Student: The target is a DUF4926 domain-containing protein from Cyanobacteriota: MDIGDLVRLRQPFSPEPNSERTYSYGIIAGIVWSEDASPPSSPAEIVLYLYDLDTQQIYVDSAGLQAIYAFRPDELELL

The starting antibody Fv is: VH: QVQLQESGPGLVKPSETLSLTCTVSGFSISHKFYHWVRQAPGKGLEWLGVIWYTGRTNYNTPFTSRLTISVDTSKNQFSLKLSSVTAADTAVYYCARMDSMALHHWGQGTLVTVSS VL: EIVLTQSPDFQSVTPKEKVTITCRASQSVAQFLHWYQQKPDQSPKLLIKHISESVSGIPSRFSGSGSGTDFTLTINSLEAEDAATYYCQQTMIAPQTFGQGTKLEIK

The two are predicted to dock like this:
Amino acid sequence: MDIGDLVRLRQPFSPEPNSERTYSYGIIAGIVWSEDASPPSSPAEIVLYLYDLDTQQIYVDSAGLQAIYAFRPDELELL
Amino acid sequence: QVQLQESGPGLVKPSETLSLTCTVSGFSISHKFYHWVRQAPGKGLEWLGVIWYTGRTNYNTPFTSRLTISVDTSKNQFSLKLSSVTAADTAVYYCARMDSMALHHWGQGTLVTVSS
Amino acid sequence: EIVLTQSPDFQSVTPKEKVTITCRASQSVAQFLHWYQQKPDQSPKLLIKHISESVSGIPSRFSGSGSGTDFTLTINSLEAEDAATYYCQQTMIAPQTFGQGTKLEIK
Repeated sequence: MDIGDLVRLRQPFSPEPNSERTYSYGIIAGIVWSEDASPPSSPAEIVLYLYDLDTQQIYVDSAGLQAIYAFRPDELELL
Repeated sequence: QVQLQESGPGLVKPSETLSLTCTVSGFSISHKFYHWVRQAPGKGLEWLGVIWYTGRTNYNTPFTSRLTISVDTSKNQFSLKLSSVTAADTAVYYCARMDSMALHHWGQGTLVTVSS
Repeated sequence: EIVLTQSPDFQSVTPKEKVTITCRASQSVAQFLHWYQQKPDQSPKLLIKHISESVSGIPSRFSGSGSGTDFTLTINSLEAEDAATYYCQQTMIAPQTFGQGTKLEIK
């Protein structure tokens, strides 16, 4: 599991509250490791760019930014 | 170790279709993005398009009417067809595999010349 | 389409010197900016991924920096074998694009 890897969201995610547009894939932007594990052996959160596999585009919000979103590992499927 | 190898005719007549195959060895083609990139003699790199191993494609805008990229997972191959070629399509054609959104693995390249 | 503009187009360089090549994107590419080296009659080779991330087998004299739209490839203490053409690439939004290239020659 590395930065730049493609993952599938187990549930479609909507980044915009008034839009019907959803995303089922993400590209790993960062990994947050749990401090409670000793030694750390699993991530606490995985930070994603949202990715449209059909258009092969990273989501860009209305301000022109590539917003990132955090997910728990159990919300994702590694490909 | 992943290896990519381009194959196909090195000479194509104007107005005909350029057809190339990239053979992937050392790894299964599954769960990866595969790219075609070309380079005209003395010029820079030009991205042509990408295919996801299931067949989903995206093509560079100038090529959307002429370019077809396809994949055959049973042969561990993906291919390029460029129709209605002219001398401007003379280039070295590279296939490449994307890992983590970067092009880690490249074929050696094959020169295709478009000439009468 | 995101345009990548490299500077300079060409540079004649002396071994042991520090060399800097820049790449400017027409809009933000987040961290999806990569650098490739291409020697004459060879395929491109990935040098740096995601702005500054090292690639296995690449000498440590190569480094990358930048953010958003402005990026730099640095060669600390140039070696003669580094004579090549260097390309930046963005992979954030299709169509994926390359810079026009920067050719380095040894004096």

Tutor: All structures and binding effects here are computed, and only experiments could confirm them.

Student: With each chain numbered sequentially, what does light A30M in CDR-L1 do?

Tutor: It ranks lower than the start. Methionine puts a long, flexible side chain in place of a methyl group, but neither design has a reliable placement on the target, so contacts cannot explain the drop.

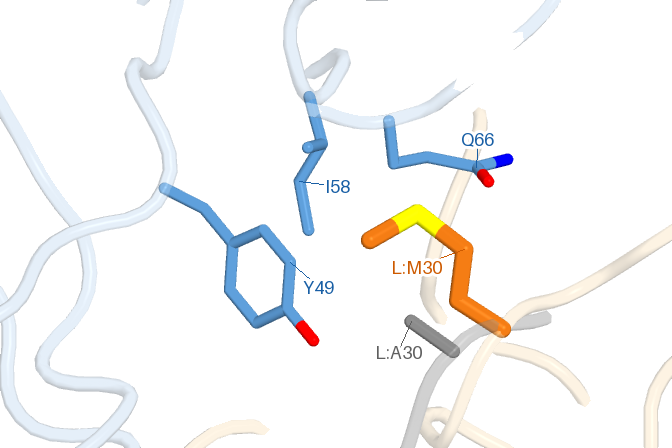
Light A30M near target Tyr49, Ile58 and Gln66, with the old side chain gray, the new one orange and target residues blue. Only one of the repeated predictions is pictured each time, with dashes for its possible hydrogen bonds; a bond that most other predictions lack is treated as absent in the text.

Student: What about light F32V, in the same loop?

Tutor: Computed binding goes down. An aromatic ring gives way to a small, branched side chain with less surface to bury. The binding mode is uncertain before and after, so no particular contact can be blamed.

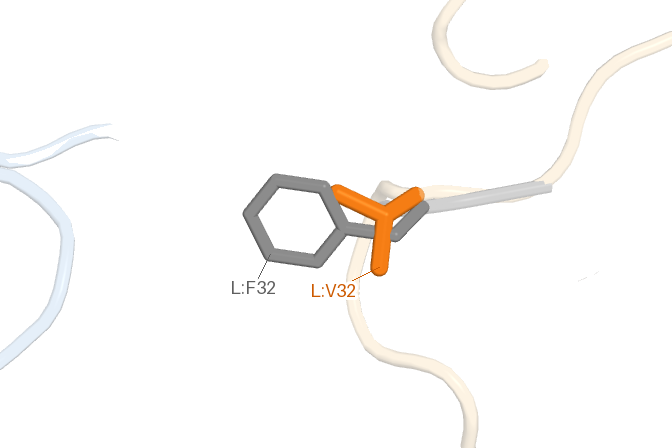
Light F32V, with the old binder overlaid on the new pose and no target residue near enough to draw.

Student: How does light Q31K, between those positions, fare?

Tutor: This mutant is a poorer predicted binder than the start. Lysine adds a positive charge where there was a neutral amide, but neither complex is modelled well enough to tell what that charge meets.

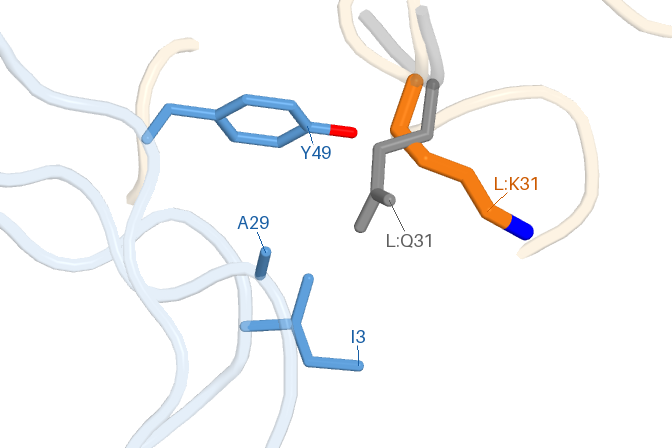
Light Q31K with target Ile3, Ala29 and Tyr49.

Student: What happens with heavy S100V in CDR-H3?

Tutor: It ranks lower. Valine is bulkier than serine and lacks its hydrogen-bonding hydroxyl. Without a trustworthy pose for either design, the cause remains open.

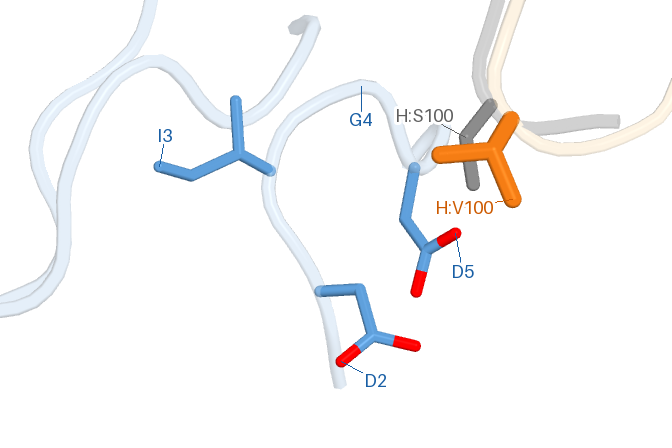
Heavy S100V beside target Asp2, Ile3, Gly4 and Asp5.

Student: And heavy S100I?

Tutor: Computed binding falls here too, and the starting design remains the current lead. The pose is still uncertain, though the valine and isoleucine results together suggest that this position prefers something small or polar to a branched hydrocarbon.

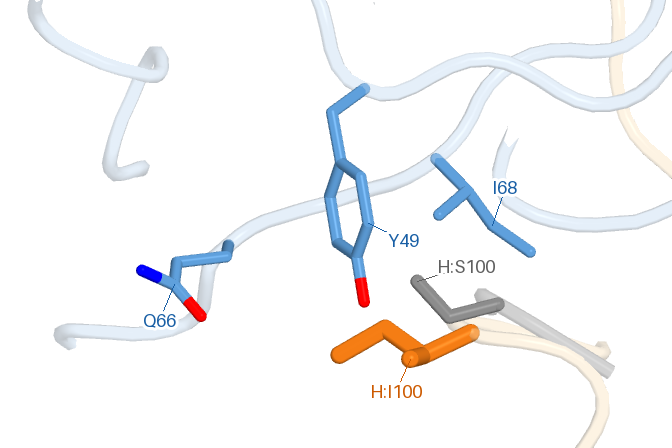
Heavy S100I with target Tyr49, Gln66 and Ile68, the old binder overlaid on the new pose.

Student: Back in CDR-L1, what does light Q31F do?

Tutor: It ranks far higher and becomes the current lead. The antibody now has a well-defined predicted pose, in which light Phe31 rests against target Ile3, Ala29 and Tyr49. That patch is largely nonpolar, which probably explains why an aromatic ring suits it better than glutamine or lysine.

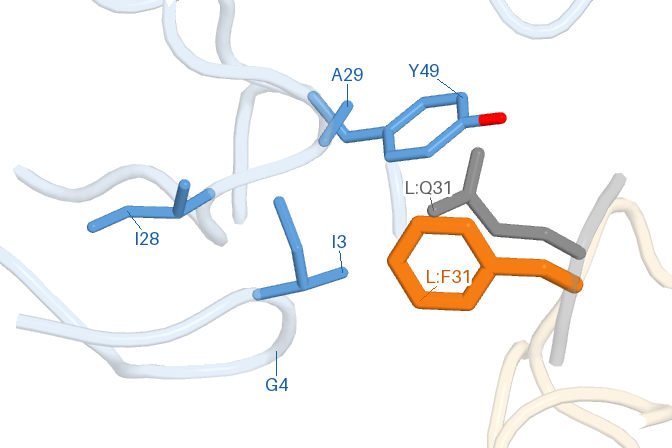
Light Q31F among target Ile3, Gly4, Ile28, Ala29 and Tyr49.

Student: With light Phe31 in place, how does light M92L in CDR-L3 compare?

Tutor: It is a far poorer predicted binder. Light Met92 lies against target Ile58 and Gln66, and its backbone hydrogen-bonds to that of Ile58. With leucine, the antibody can no longer be placed reliably. Both residues are hydrophobic, so the problem may be shape, with a branched side chain fitting badly where a slender one fits.

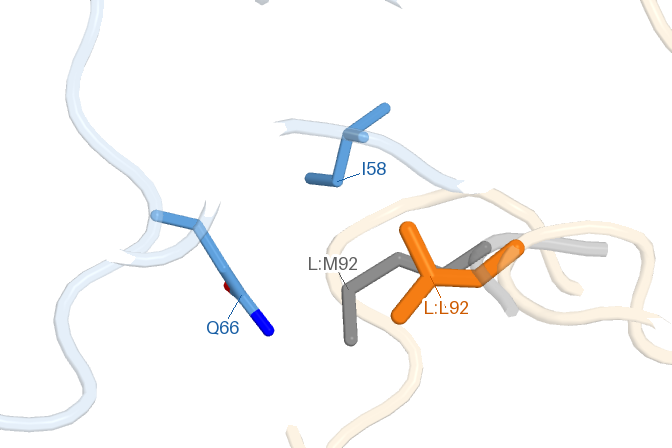
Light M92L beside target Ile58 and Gln66.

Student: What about heavy F33L in CDR-H1?

Tutor: Computed binding drops sharply. Heavy Phe33 touches target Leu6, Leu53 and Gln56, whereas leucine reaches only Leu53. The broad ring seems to span a surface that the smaller side chain cannot cover.

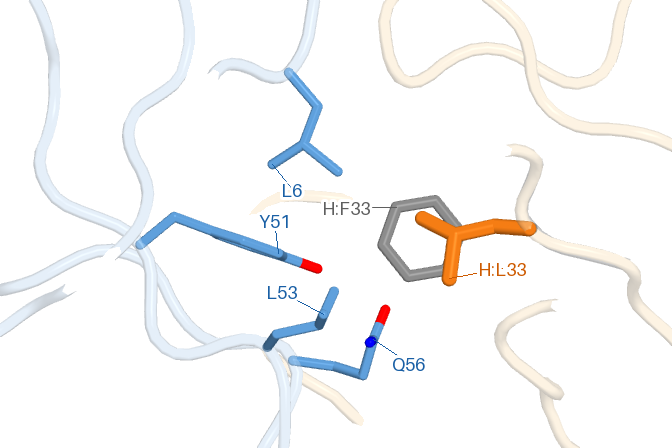
Heavy F33L with target Leu6, Tyr51, Leu53 and Gln56.

Student: How does light I93N in CDR-L3 fare?

Tutor: It ranks higher and joins light Q31F in the current lead. Isoleucine simply leans on target Gln57. Asparagine keeps that contact and adds hydrogen bonds to Gln57 and the backbone of target Ile58, while the backbone of light Ala94 also bonds to Gln57.

In exchange, heavy Val50 loses contact with target Gln56, and light Met92 loses its backbone bond to target Ile58. The new polar pairings apparently outweigh those losses.

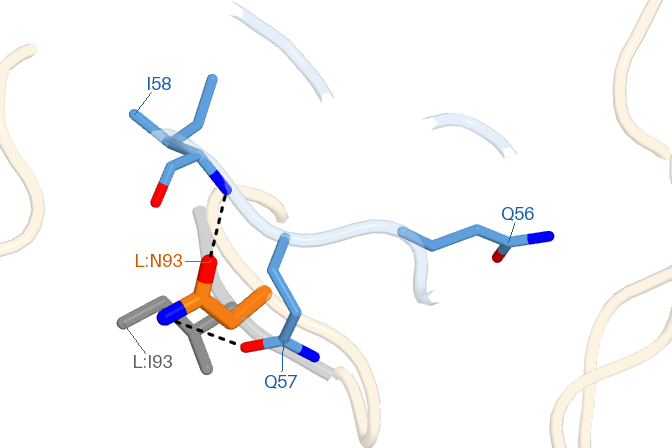
Light I93N alongside target Gln56, Gln57 and Ile58.

Student: What does heavy F33K do in that design?

Tutor: Computed binding goes down. In the current lead, heavy Phe33 sits against target Tyr51, Leu53 and Gln56. Lysine trades this packing for hydrogen bonds to Tyr51 and Gln56, and light Ala94 gains packing against Gln56. Those gains probably do not repay the loss of the ring and the cost of partly burying a charge.

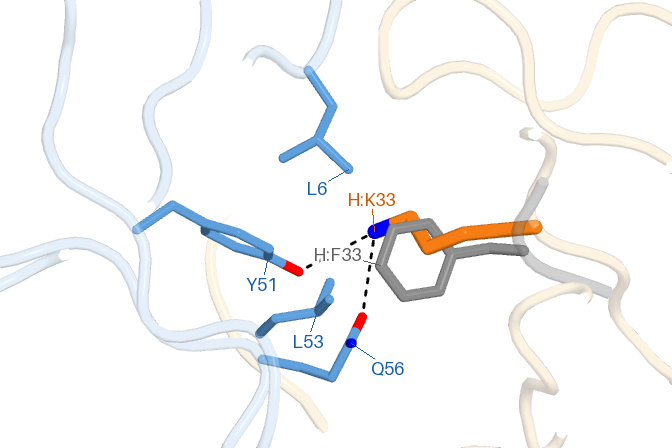
Heavy F33K near target Leu6, Tyr51, Leu53 and Gln56.

Student: And light M92L, now that its neighbour is light Asn93?

Tutor: Again it ranks far lower. Methionine's contacts with target Ile58 and Gln66 give way to an uncertain pose. Its backbone bond is already absent in the current lead, which strengthens the inference that side-chain fit is the issue.

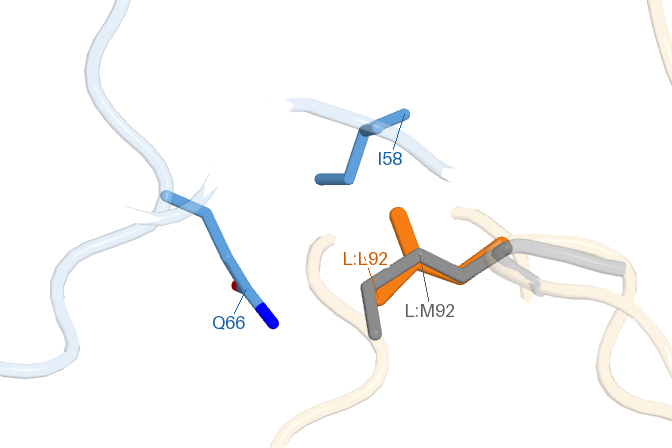
Light M92L with target Ile58 and Gln66.

Student: What happens with light S28N in CDR-L1?

Tutor: Computed binding is essentially unchanged, and serine stays. Light Ser28 hydrogen-bonds to target Gln66 through both backbone and side chain, while asparagine keeps only the backbone link. The side-chain bond therefore seems to contribute little.

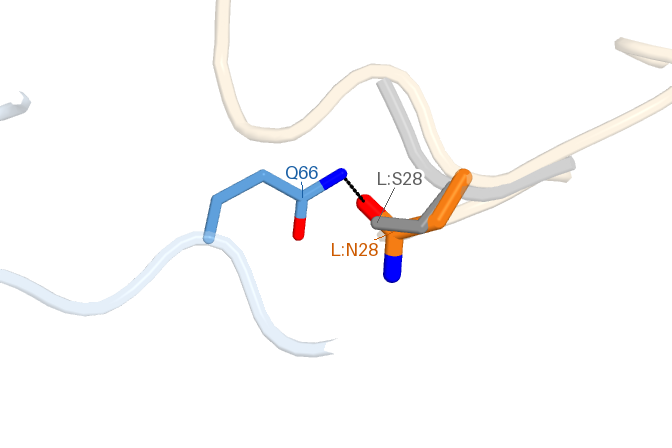
Light S28N next to target Gln66.

Student: How about light H50Q in CDR-L2?

Tutor: That makes a poorer predicted binder. Light His50 presses against target Ile3, but glutamine only grazes Ile3 and Gly4. The flat, rigid ring likely offers this nonpolar side chain a better surface than a flexible amide does.

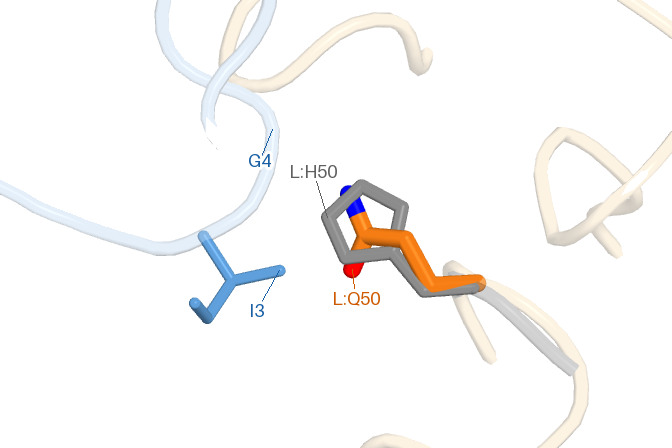
Light H50Q near target Ile3 and Gly4.

Student: What does light M92S do?

Tutor: It ranks lower. Serine gives up methionine's packing against target Ile58 and Gln66, and light Asn93 loses its bond to the Ile58 backbone. Light Ser92 does form a backbone bond with Ile58, and heavy Val50 and light Ala94 settle against target Gln56, but this seems insufficient. The penalty is milder than leucine's, perhaps because a gap is easier to tolerate than an awkward shape.

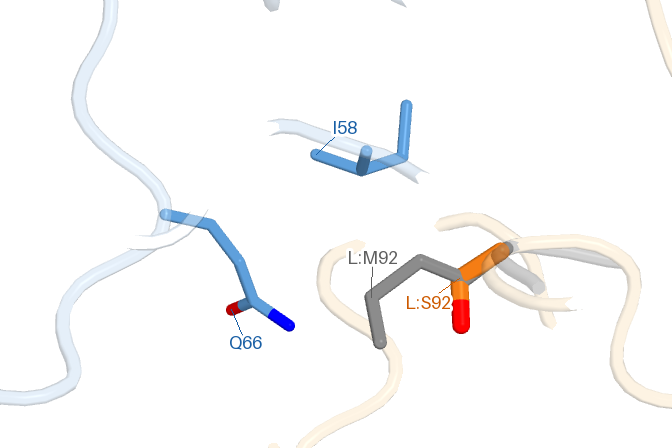
Light M92S beside target Ile58 and Gln66.

Student: How does heavy F33Y compare?

Tutor: It ranks about level, so the current lead keeps phenylalanine. Tyrosine preserves the packing against target Tyr51 and Gln56, and replaces that against target Leu53 with a hydrogen bond to its backbone. Set beside leucine and lysine, this suggests that the aromatic ring is what matters.

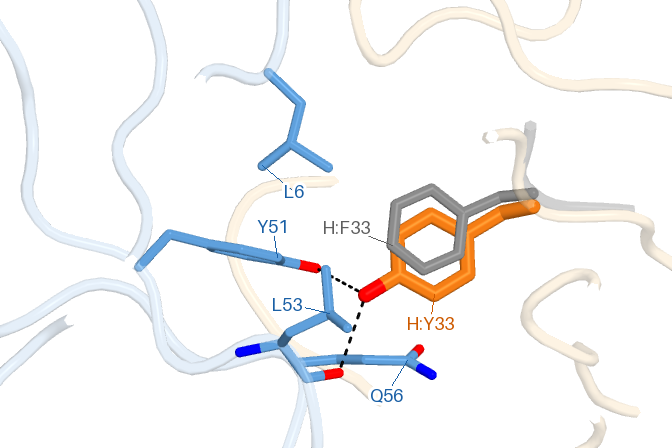
Heavy F33Y among target Leu6, Tyr51, Leu53 and Gln56.

Student: What about light A94Q in CDR-L3?

Tutor: Computed binding goes down. Light Ala94 uses its backbone to hydrogen-bond with target Gln57 and the backbone of target Gln56. Glutamine touches Gln56 and bonds to its backbone, and the backbone of heavy Arg56 gains a bond to that same target residue.

However, alanine's original bonds disappear, as do the light Asn93 bond to target Gln57, the light Ser28 backbone bond to target Gln66, and the heavy Met101 contact with target Tyr51. The larger side chain may nudge the whole interface out of alignment.

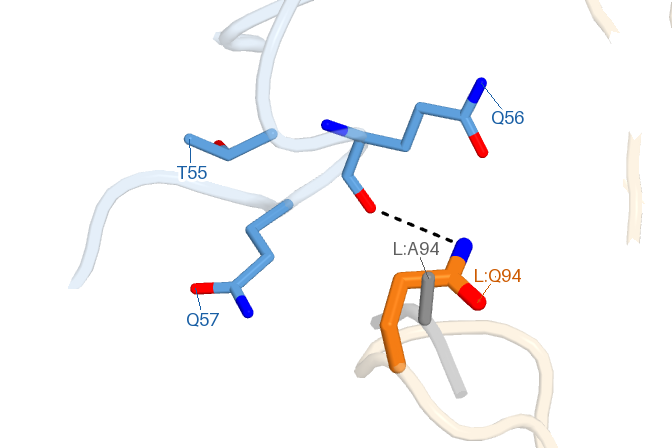
Light A94Q alongside target Thr55, Gln56 and Gln57.

Student: What happens with heavy R56I in CDR-H2?

Tutor: This mutant is a better predicted binder and becomes the current lead. Heavy Arg56 contacts target Asp54 and forms a salt bridge with it. Isoleucine loses the bridge but still touches Asp54 and now also reaches target Leu53. An exposed salt bridge competes with water, so covering the leucine may be worth more.

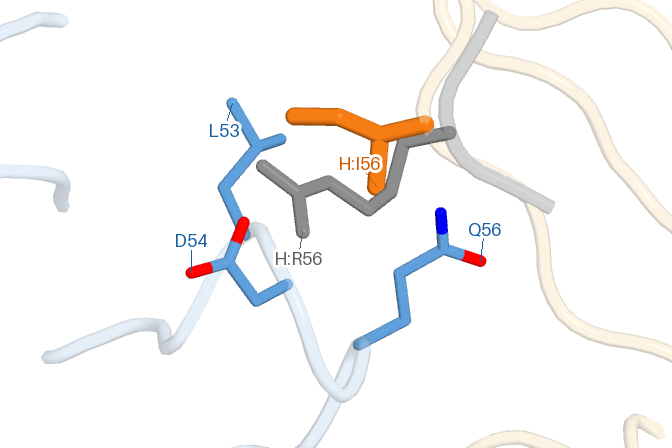
Heavy R56I with target Leu53, Asp54 and Gln56.

Student: And light N93T?

Tutor: It ranks lower, so asparagine stays. Threonine still touches target Gln57 but loses the hydrogen bonds to it and to the backbone of target Ile58. Light Met92 regains its backbone bond to Ile58, and heavy Asn58 shifts its bond from the backbone of target Asp54 to that of Thr55. Like isoleucine, threonine branches near the backbone and lacks the amide that seems to bridge these partners.

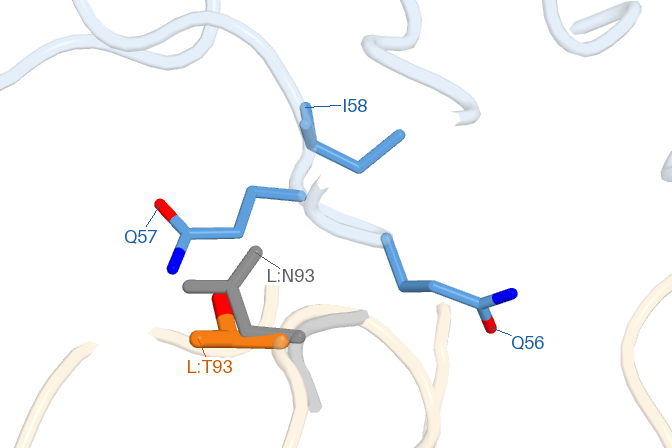
Light N93T near target Gln56, Gln57 and Ile58.

Student: Which design ranks highest overall?

Tutor: The one carrying light Q31F, light I93N and heavy R56I, which ranks far above the start and has a confidently predicted interface: VH: QVQLQESGPGLVKPSETLSLTCTVSGFSISHKFYHWVRQAPGKGLEWLGVIWYTGITNYNTPFTSRLTISVDTSKNQFSLKLSSVTAADTAVYYCARMDSMALHHWGQGTLVTVSS VL: EIVLTQSPDFQSVTPKEKVTITCRASQSVAFFLHWYQQKPDQSPKLLIKHISESVSGIPSRFSGSGSGTDFTLTINSLEAEDAATYYCQQTMNAPQTFGQGTKLEIK

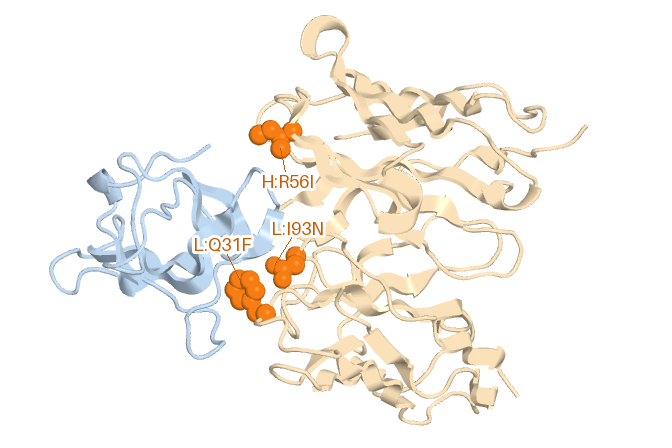
The whole final complex, with the target pale blue, the binder pale orange and side chains that differ from the start as orange spheres.

Student: So what does this target want from a binder?

Tutor: The predictions favor rings over its nonpolar patches: phenylalanine at light 31 against target Ile3, Ala29 and Tyr49, phenylalanine or tyrosine at heavy 33 near target Leu53 and Gln56, and histidine at light 50 against target Ile3. At heavy 56, they prefer isoleucine on target Leu53 to an arginine salt bridge.

Along target Gln56 to Ile58, they favor unbranched methionine at light 92, asparagine's amide at light 93, and a small alanine at light 94 that bonds through its backbone.

They also favor keeping light Ala30 and Phe32, both against target Tyr49 in the final model, and heavy Ser100, which hydrogen-bonds to target Asp5. Heavy Trp52, Asn58 and Met101 make contacts too, though no mutant tests them.

The changes to avoid are leucine or serine at light 92, losing the ring at heavy 33, light 32 or light 50, glutamine or lysine at light 31, and extra bulk at light 30, light 94 or heavy 100.